# Shaping an antibody against a winged helix domain

The target is a winged helix DNA-binding domain-containing protein from Chlorobiaceae: MSLEPSKDKKDYNHQLLDKVIHARIRFAALAYLMSVPEASFVDIRDSIRATDGNLSIHLRKLEAARYVECMKSFESRKPLTNYRVTSEGREAFARYLRNVEKFCEDMPDLQVQTA

The starting binder is an antibody Fv: VH: QVQLVQSGGGVVQPRRSLRLSCAASGFTFSDYHMHWVRQAPGKGLEWVAVILLTGDFTYYADSVKGRFTVSRDNSKNTLYLQMNSLRAEDTSVYYCARVYYDDDDDDEDTGALDTWGQGTLVTVSS VL: QPVLTQPPSASGSPGQRVTISCSGSSSNIGSNYVNWYQQLPGTAPKLLIYSNNKRFSGVPDRFSGSKSGTSASLAISGLQSEDEAVYYCAAKDSSGGEAVVFGGGTKLTVL

Predicted starting complex, target first:
Amino acid sequence: MSLEPSKDKKDYNHQLLDKVIHARIRFAALAYLMSVPEASFVDIRDSIRATDGNLSIHLRKLEAARYVECMKSFESRKPLTNYRVTSEGREAFARYLRNVEKFCEDMPDLQVQTA
Amino acid sequence: QVQLVQSGGGVVQPRRSLRLSCAASGFTFSDYHMHWVRQAPGKGLEWVAVILLTGDFTYYADSVKGRFTVSRDNSKNTLYLQMNSLRAEDTSVYYCARVYYDDDDDDEDTGALDTWGQGTLVTVSS
Amino acid sequence: QPVLTQPPSASGSPGQRVTISCSGSSSNIGSNYVNWYQQLPGTAPKLLIYSNNKRFSGVPDRFSGSKSGTSASLAISGLQSEDEAVYYCAAKDSSGGEAVVFGGGTKLTVL
Repeated sequence: MSLEPSKDKKDYNHQLLDKVIHARIRFAALAYLMSVPEASFVDIRDSIRATDGNLSIHLRKLEAARYVECMKSFESRKPLTNYRVTSEGREAFARYLRNVEKFCEDMPDLQVQTA
Repeated sequence: QVQLVQSGGGVVQPRRSLRLSCAASGFTFSDYHMHWVRQAPGKGLEWVAVILLTGDFTYYADSVKGRFTVSRDNSKNTLYLQMNSLRAEDTSVYYCARVYYDDDDDDEDTGALDTWGQGTLVTVSS
Repeated sequence: QPVLTQPPSASGSPGQRVTISCSGSSSNIGSNYVNWYQQLPGTAPKLLIYSNNKRFSGVPDRFSGSKSGTSASLAISGLQSEDEAVYYCAAKDSSGGEAVVFGGGTKLTVL
């Protein structure tokens, strides 16, 4: 039994990459939200260097996929809106990373470190 | 059929108020940022205001700040522009417009406006 | 005064190529995508080019856009009489948050 799969058996099916996560802003927002318990819109925007317009669209898409949730509350009698990644989002993000890693695991040109 | 139908224009004296309406159909209104753009007779386009999809963020041209208020009612699919303290230089055709959002290209909001209302004339005359 | 600078007019004969320039600054064209609109007399503007160089649905491939530094250009090849219109460039301006700025418009005449 071969200990090492050949390149001919590798699956490069692009549909294995989660389309909701495979976007620059959505990936960055998820990555940031994975690193904190929760965050405000402004925290996310400033951390990933997004605009108000772009972030609001992409947070809507992440909510629709159930990967993040919006939590509304009050602080000093002002509305406070925070976001956090869901358990479904954590699992989807981990699956996305594993699929990217599988696409890249047989790249000998990247393993050769010549100066 | 993506459509924006405007109403509320007319002739008004200086320092009075008007409210413009823009009724949306054929698309999920609450998914889109919305703009107001005006054009004085014989002149070019001038951006007026934008309201983001939830209604929580609004931005205005310096020429209208403090006098105009953009708002939206997502349950009624309607965009509004409240124009107070009107001046002769506010005389224009006012357009509402929807931001274009290309799902297939990582969806960057460039401010591109793909659907425009028919325009509503506001004349401020002493 | 419009924030983006366009020539007030341009002209060409049928079949020729015409370019329309749009000049801005680092806070608008330099940092943001450029969009182009066509406005026929008595009608609302129509989106022509978005994201610097992408044609909107239904726009003929003889229309093209480009951007370099703080300037942008709309090119129309194979000029036709129906291309006679006013053309506007637009971009977000980062100094105003989500604000949009327009050029003054270029009236294209087909000779």

The site centers on the target's helical stretch from D52 to K61, with R24, R26 and F41 nearby. At the start, the heavy chain lays hydrophobic and aromatic residues on the target's F41, G53 and I57, and pairs acids with its R24, R26, R60 and K61. Light-chain E98 reaches the backbone of the target's D52 and G53.

Numbering runs sequentially along each chain, without an antibody scheme. Each variant is compared with the template, the best design so far. All structures and outcomes are predictions from scoring modelled interfaces, not measurements.

## Variant 1

What comes of heavy-chain D31->G + L52->A + D103->Y? The variant is far inferior by the score, and the starting design remains the template.

In the template, heavy-chain D31 and D103 form salt bridges with the target's R60 and K61, while L52 rests on its D52 and G53. The variant finds no reliable placement, plausibly because it gives up two charge pairs and some packing at once.

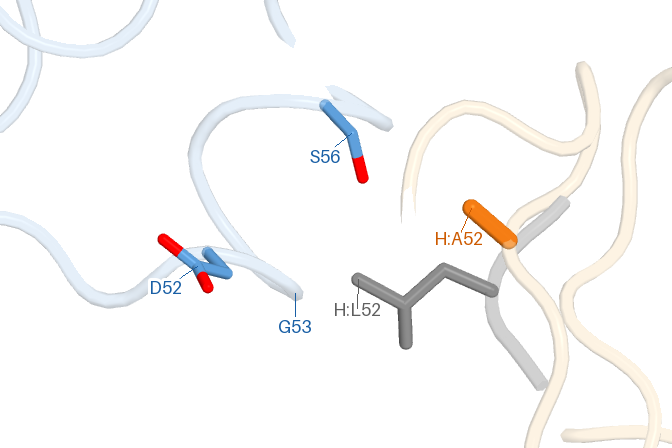
Heavy-chain L52->A near target D52, G53 and S56, with the old side chain gray, the new one orange and target residues blue. Here and below, any dashes link polar atoms that lie close in one sampled model; the discussion ignores those that don't recur across predictions.

## Variant 2

What does heavy-chain D106->E do in CDR-H3? It leaves the score about level, so the template stays.

The longer acid keeps the salt bridge to the target's R24 and the packing on A23, adding contact with R24 and hydrogen bonds to its R24 backbone and H58. However, heavy-chain D107 and E108 lose their bridges to the target's R26 and R24. Gains and losses seem to cancel.

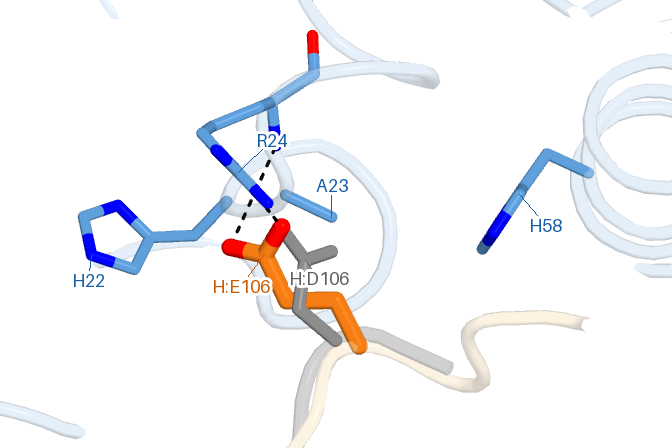
Heavy-chain D106->E beside target A23, R24 and H58.

## Variant 3

How does heavy-chain D31->S + L53->S + D107->N + E108->D fare? It is predicted to weaken binding greatly and is dropped.

Heavy-chain D31 and D107 lose the charges that pair with the target's R60, R26 and K61, and the acid facing its R24 shortens. Serine also offers little in place of heavy-chain L53, which covers the target's S56, I57 and R60. No dependable pose emerges, and no single edit can be blamed.

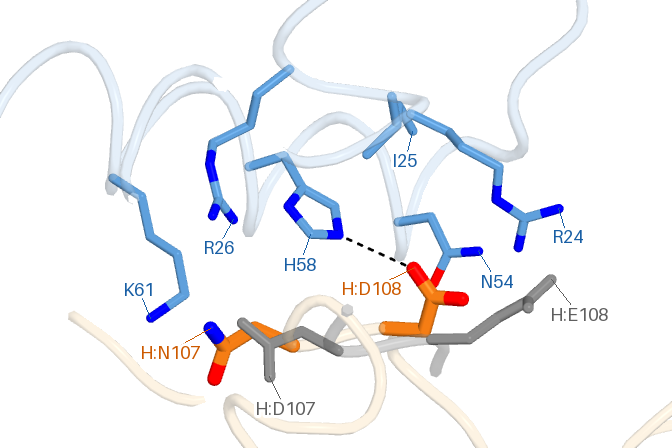
Heavy-chain D107->N + E108->D with target R24, R26 and K61.

## Variant 4

What about heavy-chain F57->I + D106->E + E108->L? This variant is superior by the score and becomes the template.

Heavy-chain residue 108 trades a salt bridge with the target's R24 for packing against its I57, H58 and K61, plus a backbone hydrogen bond to N54. Heavy-chain I57 touches the target's F41 and D52 as the phenylalanine did, and E106 behaves as in variant 2. Heavy-chain H33 gains a hydrogen bond to the target's S56, while D107 loses its salt bridges.

Since D106->E alone changes little, leucine covering the helix is an attractive explanation, though that edit is not isolated.

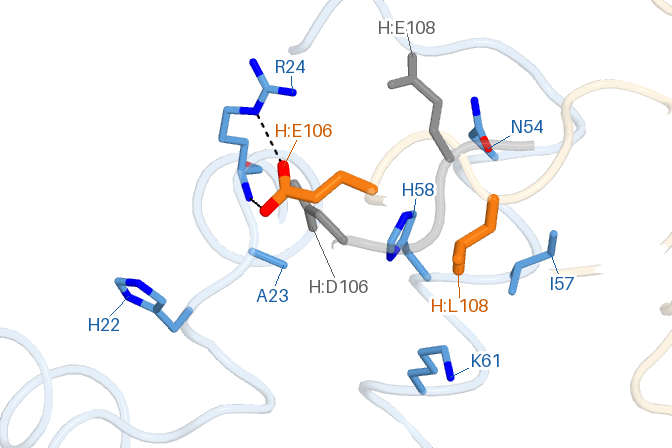
Heavy-chain D106->E + E108->L with target R24, N54, I57, H58 and K61.

## Variant 5

Where does heavy-chain D107->N lead on this template? It is expected to help, and the edit is carried forward.

Both side chains only graze the target's N54, so contacts do not explain the gain. With its salt bridges already gone, the aspartate may merely add repulsion within a very acidic loop, which a neutral amide would ease.

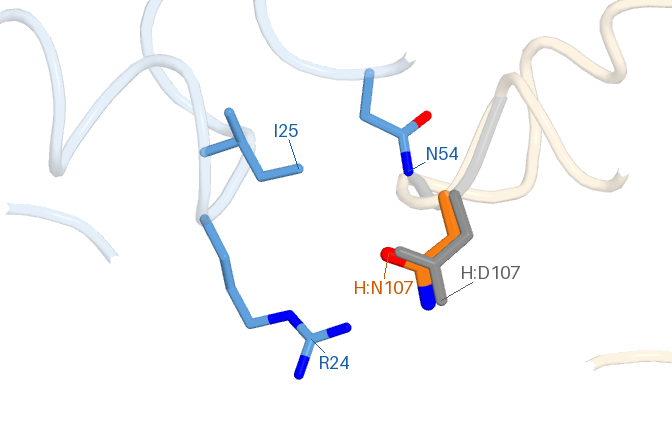
Heavy-chain D107->N near target R24, I25 and N54.

## Variant 6

What follows from heavy-chain S30->V + L52->I + L53->G + light-chain E98->V? The combination is computed to be highly unfavorable and is set aside.

Glycine removes the heavy-chain side chain lying on the target's S56 and R60, and valine cannot make light-chain E98's side-chain hydrogen bonds. Branching at heavy-chain 30 and 52 may also disturb their contacts with the target's R60 and D52. The model cannot dock this variant convincingly.

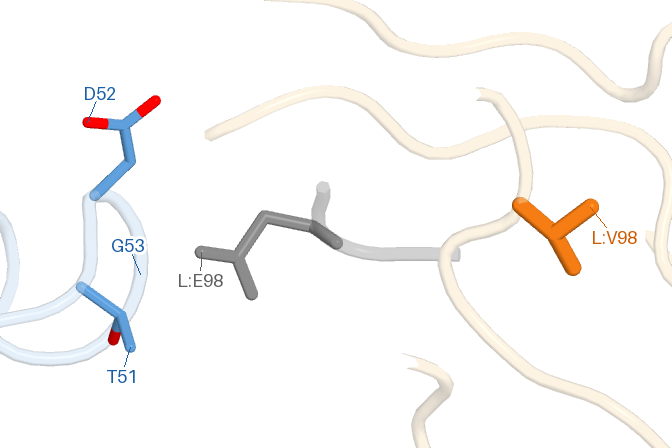
Light-chain E98->V, laid onto the earlier design's pose, near target T51, D52 and G53.

## Variant 7

How does heavy-chain L113->F, at the base of CDR-H3, compare? It is inferior by the score, and leucine stays.

Neither residue makes lasting contact with the target, so the interface offers no explanation. The larger ring might disturb the packing that supports the loop.

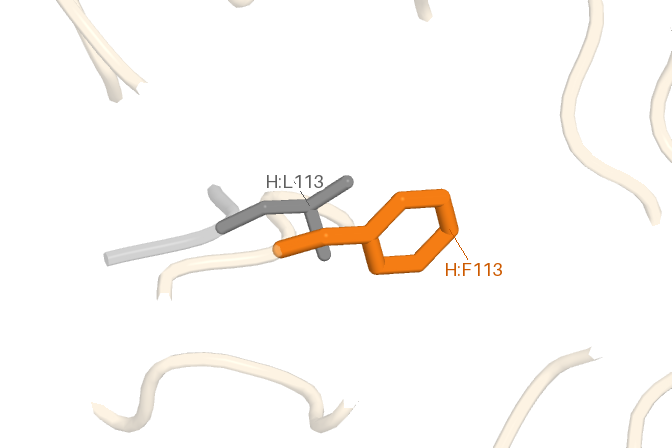
Heavy-chain L113->F, with no target residue close enough to draw.

## Variant 8

What happens with heavy-chain D31->V + H33->M + Y101->V + D109->L? These edits are expected to hurt badly, and none is kept.

Heavy-chain D31 loses its charge opposite the target's R60, and methionine cannot repeat H33's hydrogen bond to the target's G53 backbone. Heavy-chain Y101 and D109, which touch the target's I57 and G53 respectively, change shape too. No credible complex results, suggesting that hydrophobicity alone cannot replace these specific contacts.

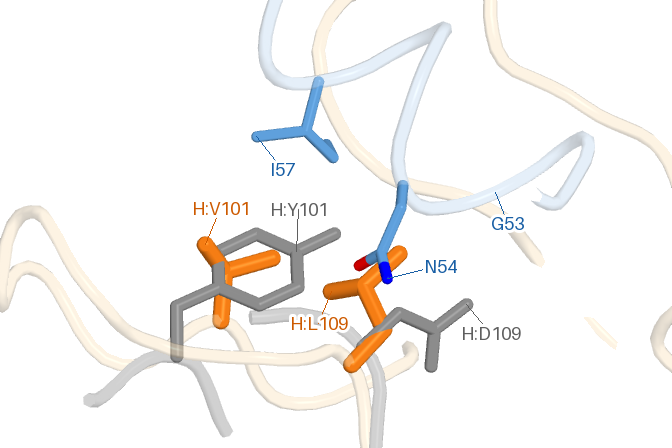
Heavy-chain D109->L + Y101->V with target G53, N54 and I57.

## Variant 9

What is the effect of light-chain E98->Y in CDR-L3? It is predicted to weaken binding, so glutamate remains.

The glutamate sits close to the target's D52, a like charge, but hydrogen-bonds to the backbone of D52 and G53. Tyrosine holds no stable contact, and heavy-chain I57 also loses touch with the target's D52. The backbone bonds appear to be worth more than the repulsion costs.

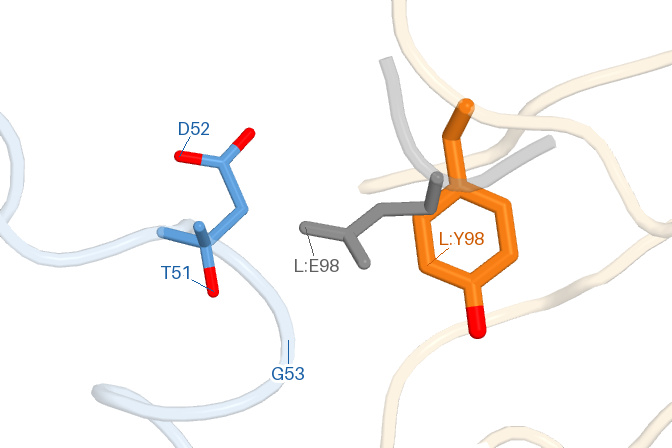
Light-chain E98->Y beside target T51, D52 and G53.

## Variant 10

How does heavy-chain S30->Y + L52->K + L108->F turn out? By the score it is far inferior, and the template stands.

Heavy-chain S30 bonds to the target's R60 through its backbone, L52 lies against the target's D52, and L108 fits along its I57, H58 and K61. Lysine might in principle pair with that aspartate, but no trustworthy pose appears. Crowding by the larger side chains is one possible cause.

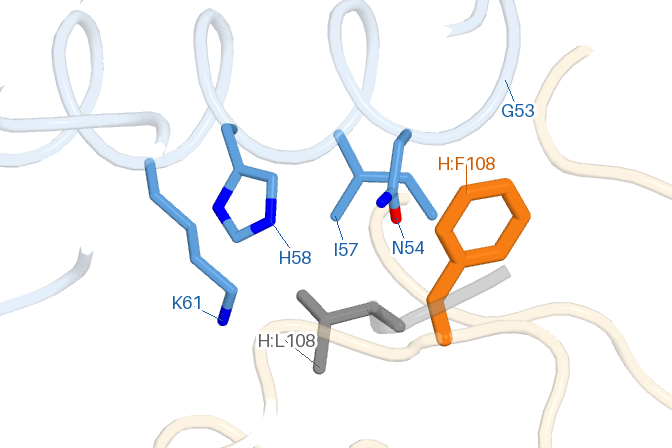
Heavy-chain L108->F with target I57, H58 and K61.

## Variant 11

And heavy-chain H33->Y + L52->F + L53->F + I57->V? The set is computed to be strongly unfavorable and is discarded.

In the template, these positions cover the target's F41 and its helix from D52 to R60. The variant has no well-defined placement. Three larger rings may not fit so near the helix, particularly where heavy-chain H33 approaches the backbone of the target's G53.

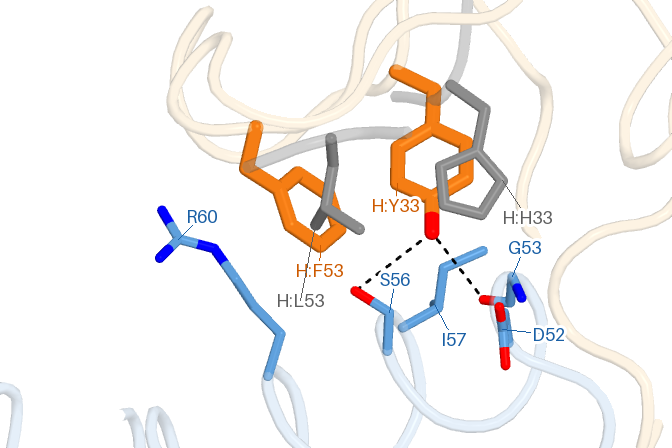
Heavy-chain H33->Y + L53->F with target G53, S56, I57 and R60.

## Variant 12

What do heavy-chain H33->Q + I57->K + L108->Q + D109->L bring? They are predicted to weaken binding sharply and go no further.

Heavy-chain I57 and L108 supply nonpolar packing on the target's F41 and I57 respectively, and both become polar. Heavy-chain H33 and D109, both against the target's G53, are replaced as well. The pose becomes uncertain, perhaps because those nonpolar surfaces lose their partners.

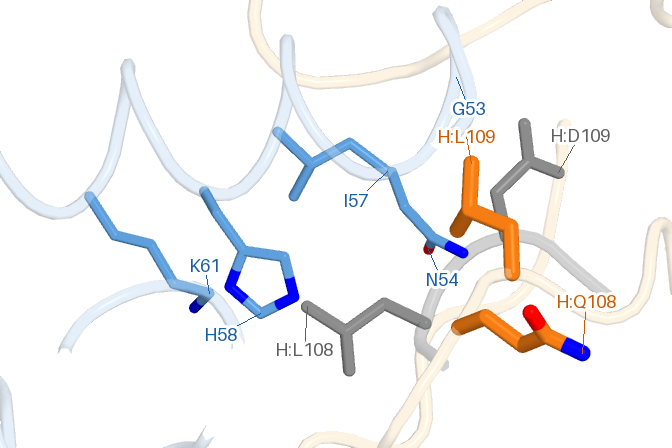
Heavy-chain L108->Q + D109->L, laid onto the earlier design's pose, with target N54, I57, H58 and K61.

## Variant 13

Where do heavy-chain T54->L + G55->P + E106->D + light-chain A99->S take the design? They are computed to be favorable, and all four enter the template.

Heavy-chain T54 only brushes the target's R60, whereas leucine settles against its F41 and S56. Heavy-chain P55 lightly touches the target's K72 and may stiffen CDR-H2, while neighboring D56 now meets the target's P79. Heavy-chain D106 gives up some packing but keeps the salt bridge to the target's R24. Light-chain 99 stays off the interface.

The added CDR-H2 packing is a likely contributor, though the edits cannot be separated.

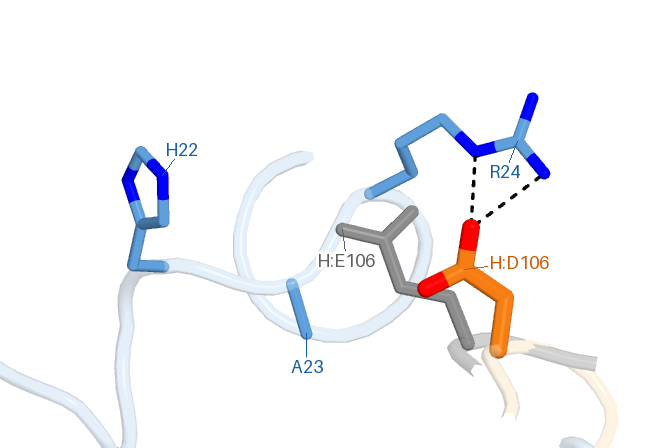
Heavy-chain E106->D beside target H22, A23 and R24.

## Variant 14

How does heavy-chain L53->K + Y59->F + Y101->F + L108->M perform? It is expected to hurt severely, leaving the template unchanged.

Heavy-chain Y59 loses the hydroxyl that bonds to the target's D52, and lysine puts a positive charge where L53 meets the target's R60. The other two edits, both over the target's I57, look milder. Without a reliable pose, their shares remain unknown.

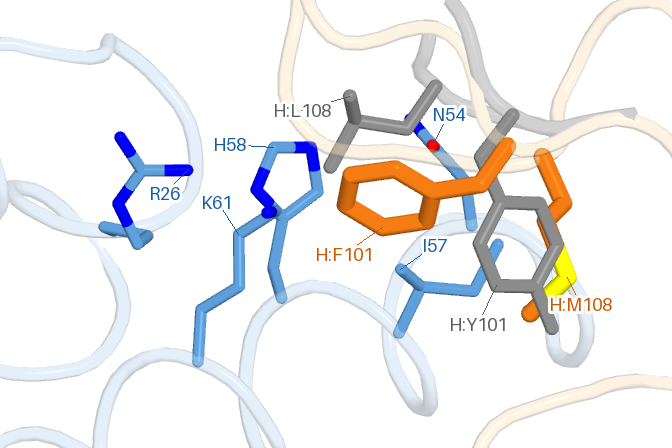
Heavy-chain L108->M + Y101->F, laid onto the earlier design's pose, with target I57, H58 and K61.

## Variant 15

What of heavy-chain H33->F + L52->I + D56->S + N107->E? The variant is greatly inferior by the score and is not retained.

Phenylalanine cannot make heavy-chain H33's hydrogen bonds to the target's G53 and S56, and glutamate returns a charge to heavy-chain 107. The side chains touching the target's D52 and P79 also change. Any of these might underlie the lack of a convincing complex.

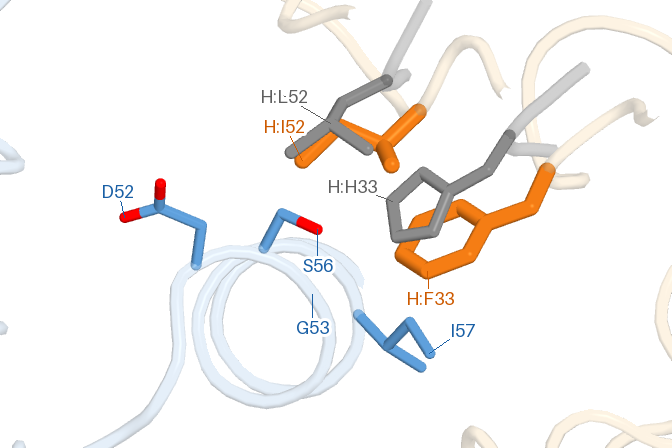
Heavy-chain H33->F + L52->I with target D52, G53, S56 and I57.

## Variant 16

What results from heavy-chain L53->F + D103->F + L108->N? A large weakening of binding is predicted, and the template holds.

This variant does keep a pose. Heavy-chain F53 touches the same target residues as leucine, but F103 replaces the salt bridge to the target's K61 with packing. Heavy-chain N108 hydrogen-bonds to the target's H58 and K61 instead of packing on them. Heavy-chain S30, H33 and L54 also lose contacts with the target's R60, I57 and F41, respectively. The new contacts apparently do not repay the lost charge pair and nonpolar fit.

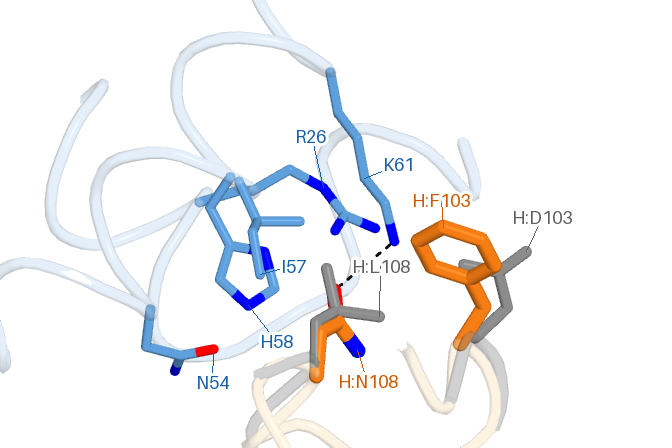
Heavy-chain L108->N + D103->F with target I57, H58 and K61.

## Variant 17

What is the outcome of heavy-chain S30->R + D31->F + D56->S + Y101->K? It is computed to be very unfavorable and is not adopted.

The target's R60 loses its acidic partner, heavy-chain D31, and gains an arginine neighbor. Lysine replaces the ring lying on the target's I57, and the residue touching its P79 shrinks. No firm pose is found, plausibly in part because positive charge suits this basic surface poorly.

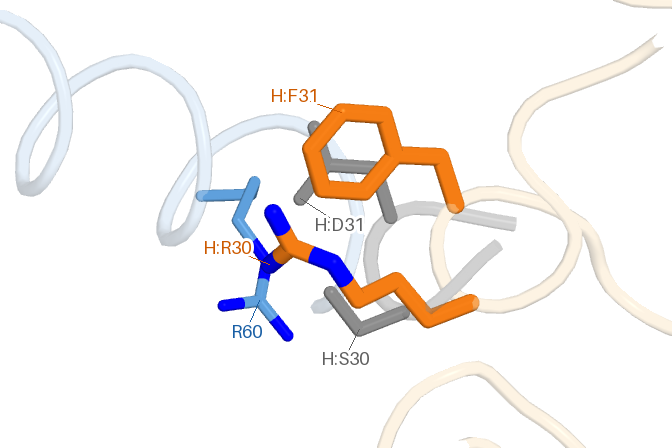
Heavy-chain D31->F + S30->R beside target R60.

## The resulting design

The best design is variant 13: VH: QVQLVQSGGGVVQPRRSLRLSCAASGFTFSDYHMHWVRQAPGKGLEWVAVILLLPDITYYADSVKGRFTVSRDNSKNTLYLQMNSLRAEDTSVYYCARVYYDDDDDNLDTGALDTWGQGTLVTVSS VL: QPVLTQPPSASGSPGQRVTISCSGSSSNIGSNYVNWYQQLPGTAPKLLIYSNNKRFSGVPDRFSGSKSGTSASLAISGLQSEDEAVYYCAAKDSSGGESVVFGGGTKLTVL

Relative to the start, it carries heavy-chain T54->L + G55->P + F57->I + D107->N + E108->L + light-chain A99->S. It is far superior by the score, although its predicted interface is only moderately confident.

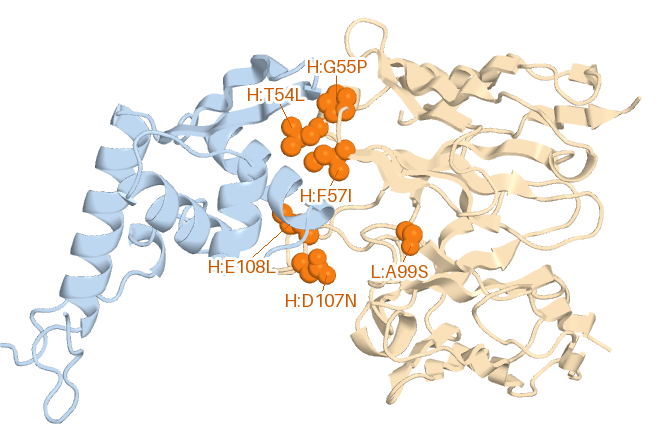
The whole final complex, with the target pale blue, the binder pale orange and side chains that differ from the start as orange spheres.

## What this target wants

The predictions favor medium-sized aliphatic side chains along the target's D52 to K61 helix and neighboring F41: leucine at heavy-chain 52, 53, 54 and 108, and isoleucine at 57. Heavy-chain Y101 adds cover over the target's I57.

Around that core, they favor acids at heavy-chain 31, 103 and 106, facing the target's R60, K61 and R24, and a neutral amide at heavy-chain 107. Heavy-chain H33, Y59 and D109 and light-chain E98 supply hydrogen bonds to the target's D52, G53, N54 and S56.

They disfavor tyrosine at light-chain 98 and phenylalanine at heavy-chain 113. More tentatively, since the evidence comes from combined edits, they argue against removing paired acids, adding positive charge, crowding the helix with larger rings or making the core leucines polar.